# Interface mutations in a nanobody designed against a DUF2750 protein

The target is a bacterial DUF2750 domain-containing protein.

Target sequence: MSVAGAQAEAFYSELLDGGAVFTVRDDRGYPAPQNGSGQRAQPFWSKRSRAEHIVDSVPAYGGFDVVEIDGERWRERWLPGLEKDGIHVGLNWSGDDATGYDLPPADVLRNLDARAGSLD

Starting nanobody, numbered sequentially rather than by an antibody scheme: EVKLVESGGGLVQPGGSLRLSCAASGFIISSYDMGWYRQTPGKQRDLVADILSSGTTLYGDSVKGRFTISRDNTKNTVYLQMNSLKPEDTAVYYCAANDYREDEPDYWGQGTQVTVSS

Computed backbone of the complex, before any changes:
Amino acid sequence: MSVAGAQAEAFYSELLDGGAVFTVRDDRGYPAPQNGSGQRAQPFWSKRSRAEHIVDSVPAYGGFDVVEIDGERWRERWLPGLEKDGIHVGLNWSGDDATGYDLPPADVLRNLDARAGSLD
Amino acid sequence: EVKLVESGGGLVQPGGSLRLSCAASGFIISSYDMGWYRQTPGKQRDLVADILSSGTTLYGDSVKGRFTISRDNTKNTVYLQMNSLKPEDTAVYYCAANDYREDEPDYWGQGTQVTVSS
């Protein structure tokens, strides 16, 4: 199993357990870097410690603050908004360059709903 | 310049209906959560209805079943259909736009008065 695959899978279980997601921002807003195919994606982490590690260890992220988003608000408002803006969800990006998988918000929502059952 | 302009308010008898409109200019509403709030003197603005960029709607408990929020992204406009109006619905109604990434609305209209009186 790839590191990126393991991180993406852990995203769903950790989010459902912890009830929140984490991202980064500065005065200019939330970063959404382009992936190798030109698709913009905003990074999200399923634990604060994951996001803090990236801010502490990856120079491109060193100027950002970690932001917590309530999981219900993220699902109800952020995912549809990102979909309308054409921005993918980065899932627990890691390593020296903060890389990993990204998915359309609609796919992330479907994956969350499948794992949550009828809890929402 | 960003503007939200409400219209359709007025005086109506209890049990009557009104349709409010909110025309947005200076920005495109398609990725915004749009909402209607109302305020009576001395009180905070209360959420009446919210329609998310996804199309999902949310209503305050006191208006469920009586009010319907809708959006027309091609006309950059949001509507509030208010049926079975009651005296307690009397308020200034405000249109608001909220970027999904922010906790508070970015833009507010000037408000339109709705008065429900016999």

All structures here are modeled, so every effect on binding is a prediction and not a measurement.

## The CDR loops and the target's helical face

The first step applies D33S/L52D to the starting nanobody, the initial working design. D33 in CDR1 lies against target R77 and forms a salt bridge with it, while L52 in CDR2 rests on target E76 and R77. The pair is predicted to diminish binding sharply, and the complex cannot be modeled reliably. Putting a carboxylate in place of leucine beside the acidic target E76 may contribute, as may shortening the side chain that meets target R77.

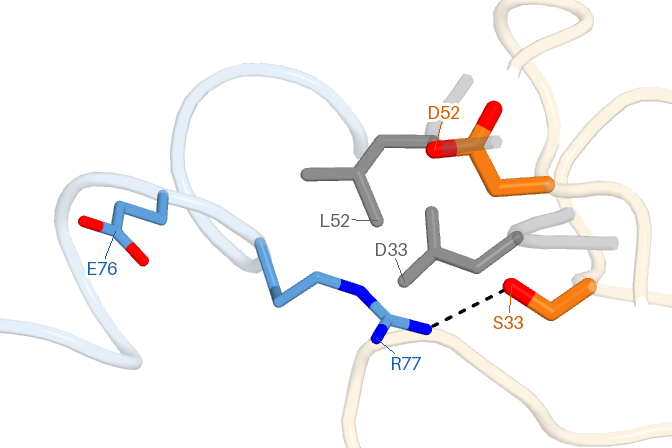
D33S/L52D near target E76 and R77, with old side chains in gray, new ones in orange and target residues in blue. In every panel, a dashed line is a polar contact in that particular model; only those that persist from model to model count as bonds in the text.

The next mutation, R101G, removes a CDR3 side chain that lies against target Y30 and W78. Predicted binding is far weaker, with no dependable placement of the nanobody. This single change shows that the position matters. Glycine probably leaves the two aromatic rings uncovered, and it may also loosen the loop.

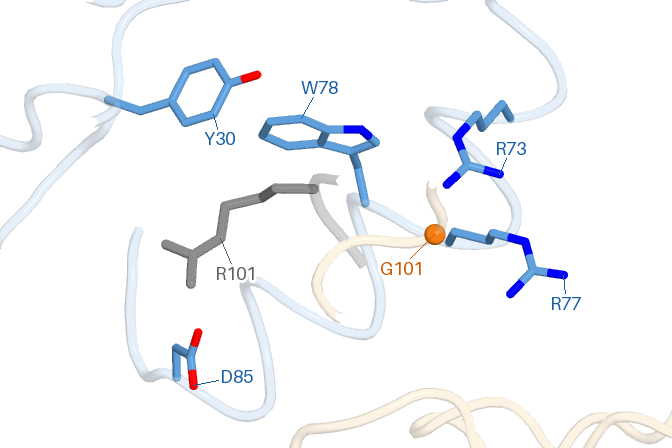
R101G overlaid on the working design's pose, with target Y30, R73, R77, W78 and D85.

S30G/S53D alters two peripheral binder serines: S30 grazes target K84, and S53 lightly contacts target P80, G81 and K84. The variant underperforms badly in silico and yields no trustworthy complex. Such faint original contacts explain little, although a charge may be costly to bury beside target P80, and glycine could make CDR1 more mobile.

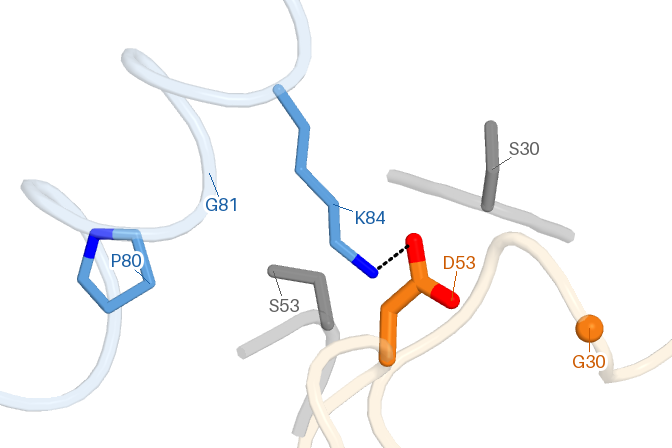
S30G/S53D with target P80, G81 and K84.

In D50P/S53D, the same change at the lightly engaged S53 accompanies replacement of binder D50, which forms a salt bridge with target R77. This combination is expected to reduce affinity greatly, and its binding geometry is uncertain. Proline may distort the strand leading into the CDR2 loop. S53D has now appeared in two poor variants, but in neither is its effect isolated.

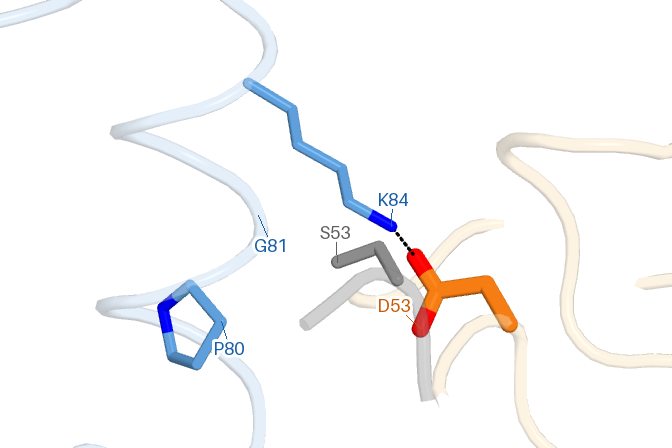
The S53D mutation beside target P80, G81 and K84.

L52E/E102Q spans two loops. Binder L52 contacts target E76 and R77, while E102 in CDR3 makes a salt bridge to target R25 and a backbone hydrogen bond to target R73. Predicted binding is much weaker, and no new contacts can be assigned. Glutamine could in principle retain the backbone bond, so one plausible cause is the new negative charge near target E76.

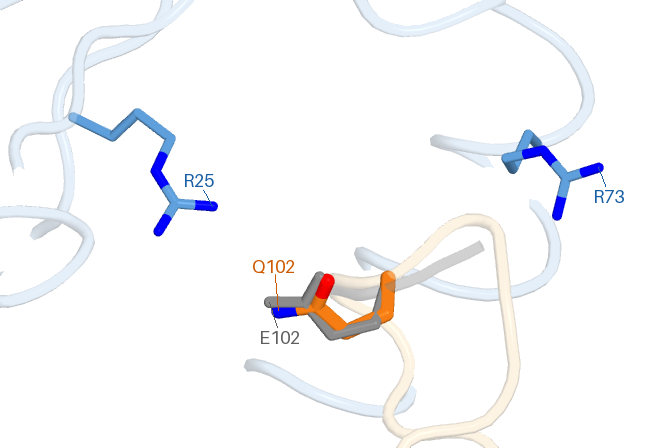
E102Q with target R25 and R73.

With L52K/N98D, the leucine on target E76 and R77 becomes basic, and binder N98, at the fringe of target R73, becomes acidic. The variant underperforms by a wide margin in silico, without a credible bound arrangement. Poor results with either charge suggest that position 52 prefers a nonpolar side chain, though each has come with a second mutation.

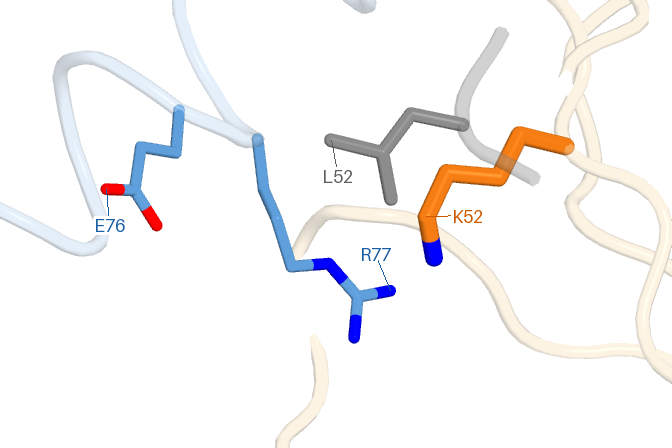
L52K next to target E76 and R77.

The following step, S30A/S31G, is confined to CDR1. S30 only brushes target K84, whereas S31 sits against that lysine and hydrogen-bonds to target D85. The mutations are predicted to diminish binding severely, leaving the nanobody's position unresolved. Trimming both side chains may cost surface contact while adding backbone flexibility.

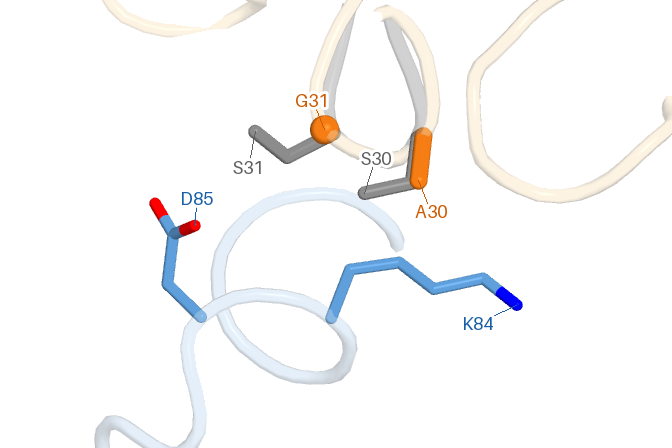
S30A/S31G overlaid on the working design's pose, with target K84 and D85.

## CDR3 and target R73

E102V/D103Y replaces two neighboring binder acids. E102 pairs with target R25 and makes the backbone hydrogen bond to target R73, and D103 forms a salt bridge with that same R73. The change is expected to reduce affinity substantially, and no convincing complex emerges. Removing both negative charges probably suits this arginine-bearing patch poorly.

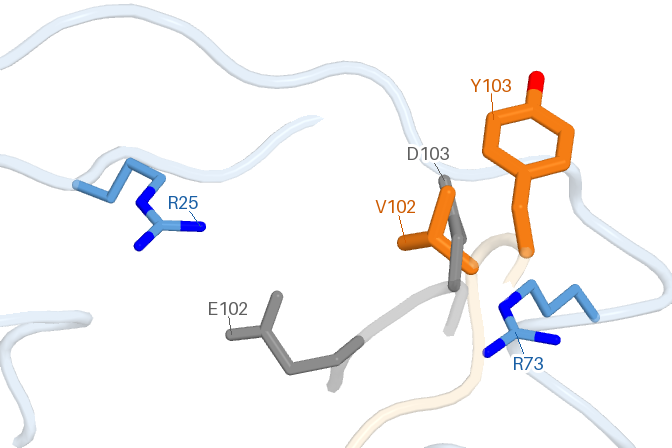
E102V/D103Y overlaid on the working design's pose, with target R25 and R73.

E102S/D103E changes the same two residues, the salt-bridge partners of target R25 and R73 respectively. This variant outperforms the starting nanobody in silico and becomes the working design. S102 keeps the backbone hydrogen bond to target R73, and E103 lies along that arginine. Both salt bridges disappear, as does the contact between binder Y100 and target R77, so the contacts do not readily explain the gain. The bridge to target R25 appears dispensable, at least with an acid retained at position 103.

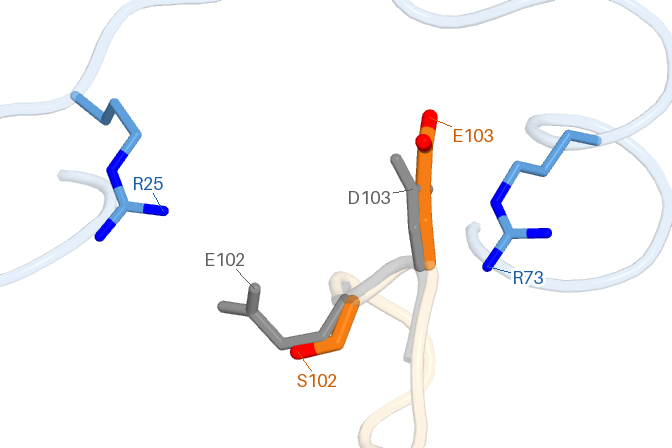
E102S/D103E with target R25 and R73.

N98Q adds one methylene to a binder side chain that now skims target R73 and R77. The mutation is predicted to boost binding and is carried forward. Q98 has only marginal contact with target R73, and binder E103 no longer rests closely on that residue. The benefit belongs to this one mutation, but no added contact accounts for it; an effect on the shape of CDR3 is possible.

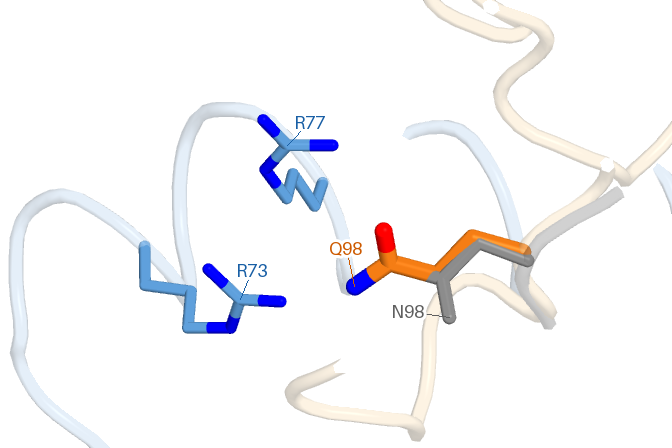
N98Q near target R73 and R77.

## The surface around target R77 and W78

L52F/R101N exchanges the binder leucine on target E76 and R77 and the binder arginine on target Y30 and W78. Predicted binding is far weaker than for the working design. N101 still meets both aromatic residues, but F52 hardly reaches target E76, and the nanobody shifts. Binder D33 and Y100 gain packing against target R77, and binder T56 gains a hydrogen bond to target E76. Meanwhile, binder D50 loses its bridge to target R77, and binder S54 leaves target P80. The rigid ring, the shorter asparagine or both may impose a poorer fit that the new contacts cannot offset.

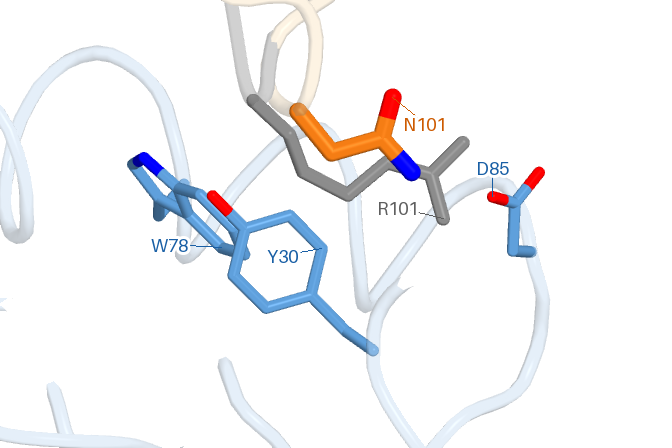
R101N with target Y30, W78 and D85.

D50W substitutes a bulky indole for a binder aspartate that pairs with target R77. Predicted binding is essentially unchanged, and the working design keeps D50. W50 makes no persistent contact with the target, while binder E103 gains a salt bridge to target R73. Either the bridge from position 50 contributes little, or the new one compensates for its loss.

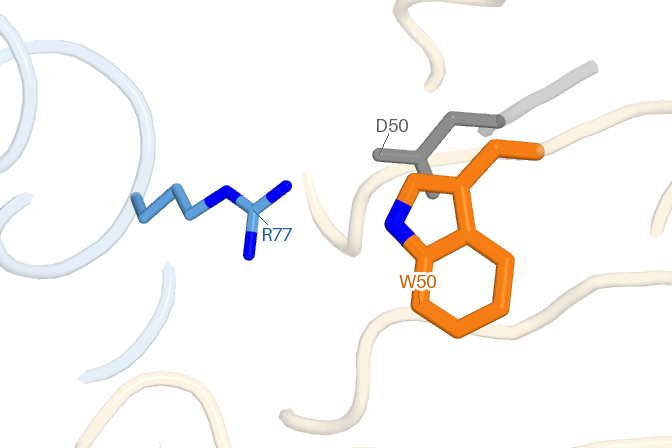
D50W beside target R77.

The next step, D33F/S54L, enlarges binder D33, salt-bridged to target R77, and binder S54, which rests on target P80. It is expected to reduce affinity markedly, and the model offers no reliable complex. Crowding is a reasonable explanation, since the phenyl ring or the leucine may exceed the space available against the helix.

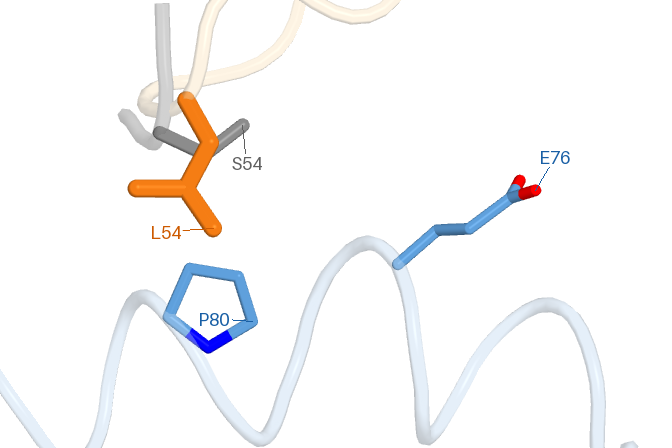
S54L with target E76 and P80.

D33W/E103Q neutralizes two binder acids: D33, paired with target R77, and E103, which only grazes target R73 in the working design. The variant underperforms heavily in silico, and its contacts cannot be established. Tryptophan may be too large for position 33, and glutamine would give up any charge attraction to target R73.

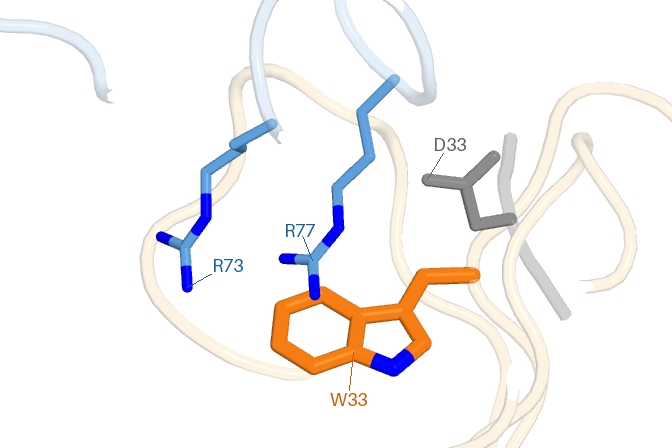
D33W near target R73 and R77.

## Along the helical face, from target D85 to R73

In S31Y/D50E, the affected binder residues are S31, hydrogen-bonded to target D85, and D50, bridged to target R77. The variant performs about as well as the working design in silico and is not adopted. Y31 lies against target K84 instead of bonding to target D85, while E50 preserves the salt bridge. Both sites seem tolerant, although opposing effects could be canceling.

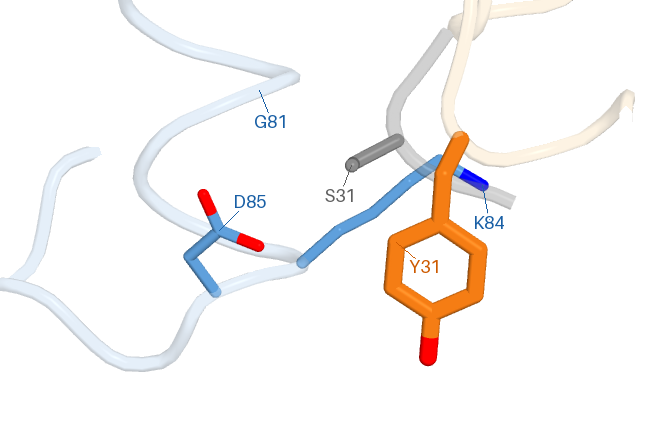
S31Y with target G81, K84 and D85.

S53V/Q98Y modifies two loosely engaged binder residues, S53 near target P80, G81 and K84, and Q98 near target R73. Predicted binding is weaker, so neither mutation is kept. V53 merely brushes target K84, and Y98 does the same with target R73 and R77. The extra bulk brings no firm contact, and giving up the favorable glutamine may explain the decline.

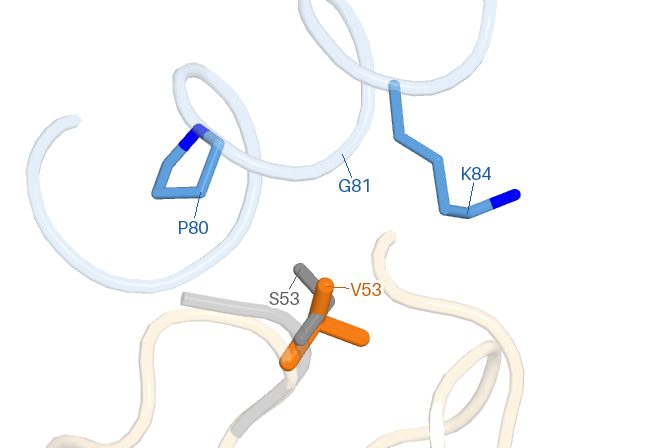
S53V beside target P80, G81 and K84.

D33I/S53I places isoleucine at two binder sites, one salt-bridged to target R77 and the other on the edge of target P80, G81 and K84. The pair is expected to enhance affinity, and both mutations enter the working design. I33 packs against target R77, I53 settles on target P80, and binder E103 gains a salt bridge to target R73. The isoleucines plausibly match the arginine's aliphatic stem and the proline ring, though their contributions cannot be separated. The earlier losses involving position 33 may therefore reflect side-chain shape or partner mutations more than the missing charge.

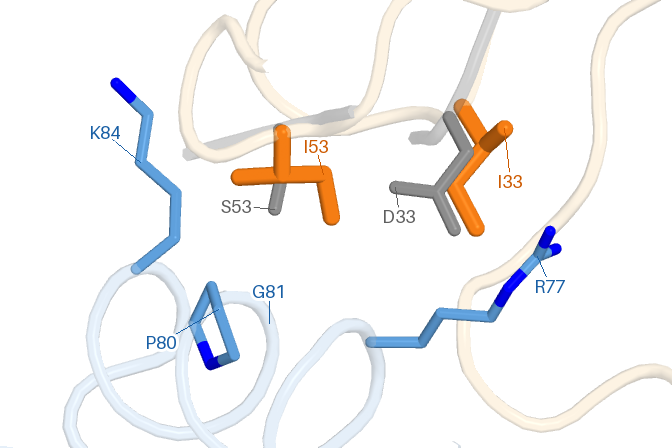
D33I/S53I with target R77, P80, G81 and K84.

E103Y puts an aromatic ring in place of the binder glutamate that now pairs with target R73. It is predicted to diminish binding sharply, and E103 is retained. Y103 rests against target R73, and binder Y100 regains contact with target R77, but the salt bridge is gone. Packing alone appears to be a poor substitute for charge here, consistent with the other variants that neutralize position 103.

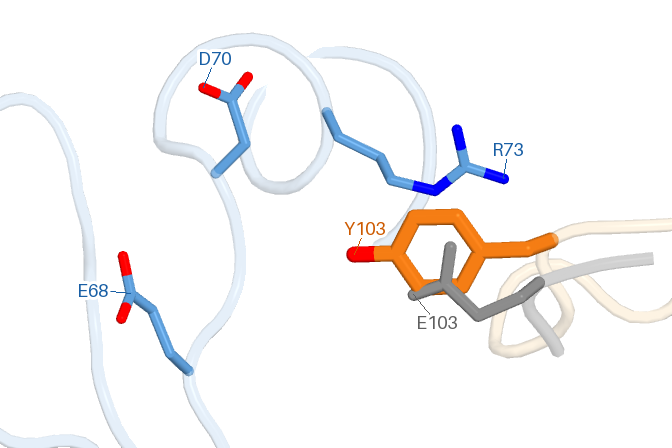
E103Y with target E68, D70 and R73.

## The interface as a whole

The best design carries D33I/S53I/N98Q/E102S/D103E. Its predicted binding is far stronger than that of the starting nanobody, and its interface is modeled with moderate confidence.

Final sequence: EVKLVESGGGLVQPGGSLRLSCAASGFIISSYIMGWYRQTPGKQRDLVADILISGTTLYGDSVKGRFTISRDNTKNTVYLQMNSLKPEDTAVYYCAAQDYRSEEPDYWGQGTQVTVSS

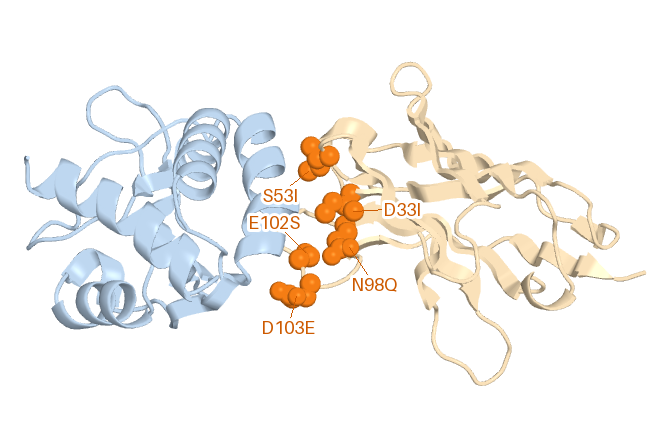
The final complex, with the target in pale blue, the binder in pale orange and side chains that differ from the start as orange spheres.

The predictions favor a CDR3 that combines broad packing with a well-placed acid. Binder Y100, which is never mutated, covers target W78, G81, L82 and D85 and hydrogen-bonds to the last of these. Binder R101 lays a long side chain on target Y30 and W78. Target R73 receives a backbone hydrogen bond from the small S102 and a salt bridge from E103, and glutamine is preferred to asparagine at binder position 98 despite making little contact.

In the other loops, the predictions favor isoleucines together at positions 33 and 53, against target R77 and P80. Binder S54 also contacts target P80, and D50 pairs with target R77, although position 50 tolerates tryptophan or, alongside S31Y, glutamate.

The clearest changes to avoid in the binder are glycine at 101 and tyrosine at 103. Paired mutations argue less directly against charged or aromatic replacements for L52, serine or aromatic rings at 33, aspartate at 53, leucine at 54, proline at 50 and glycine at 30 or 31.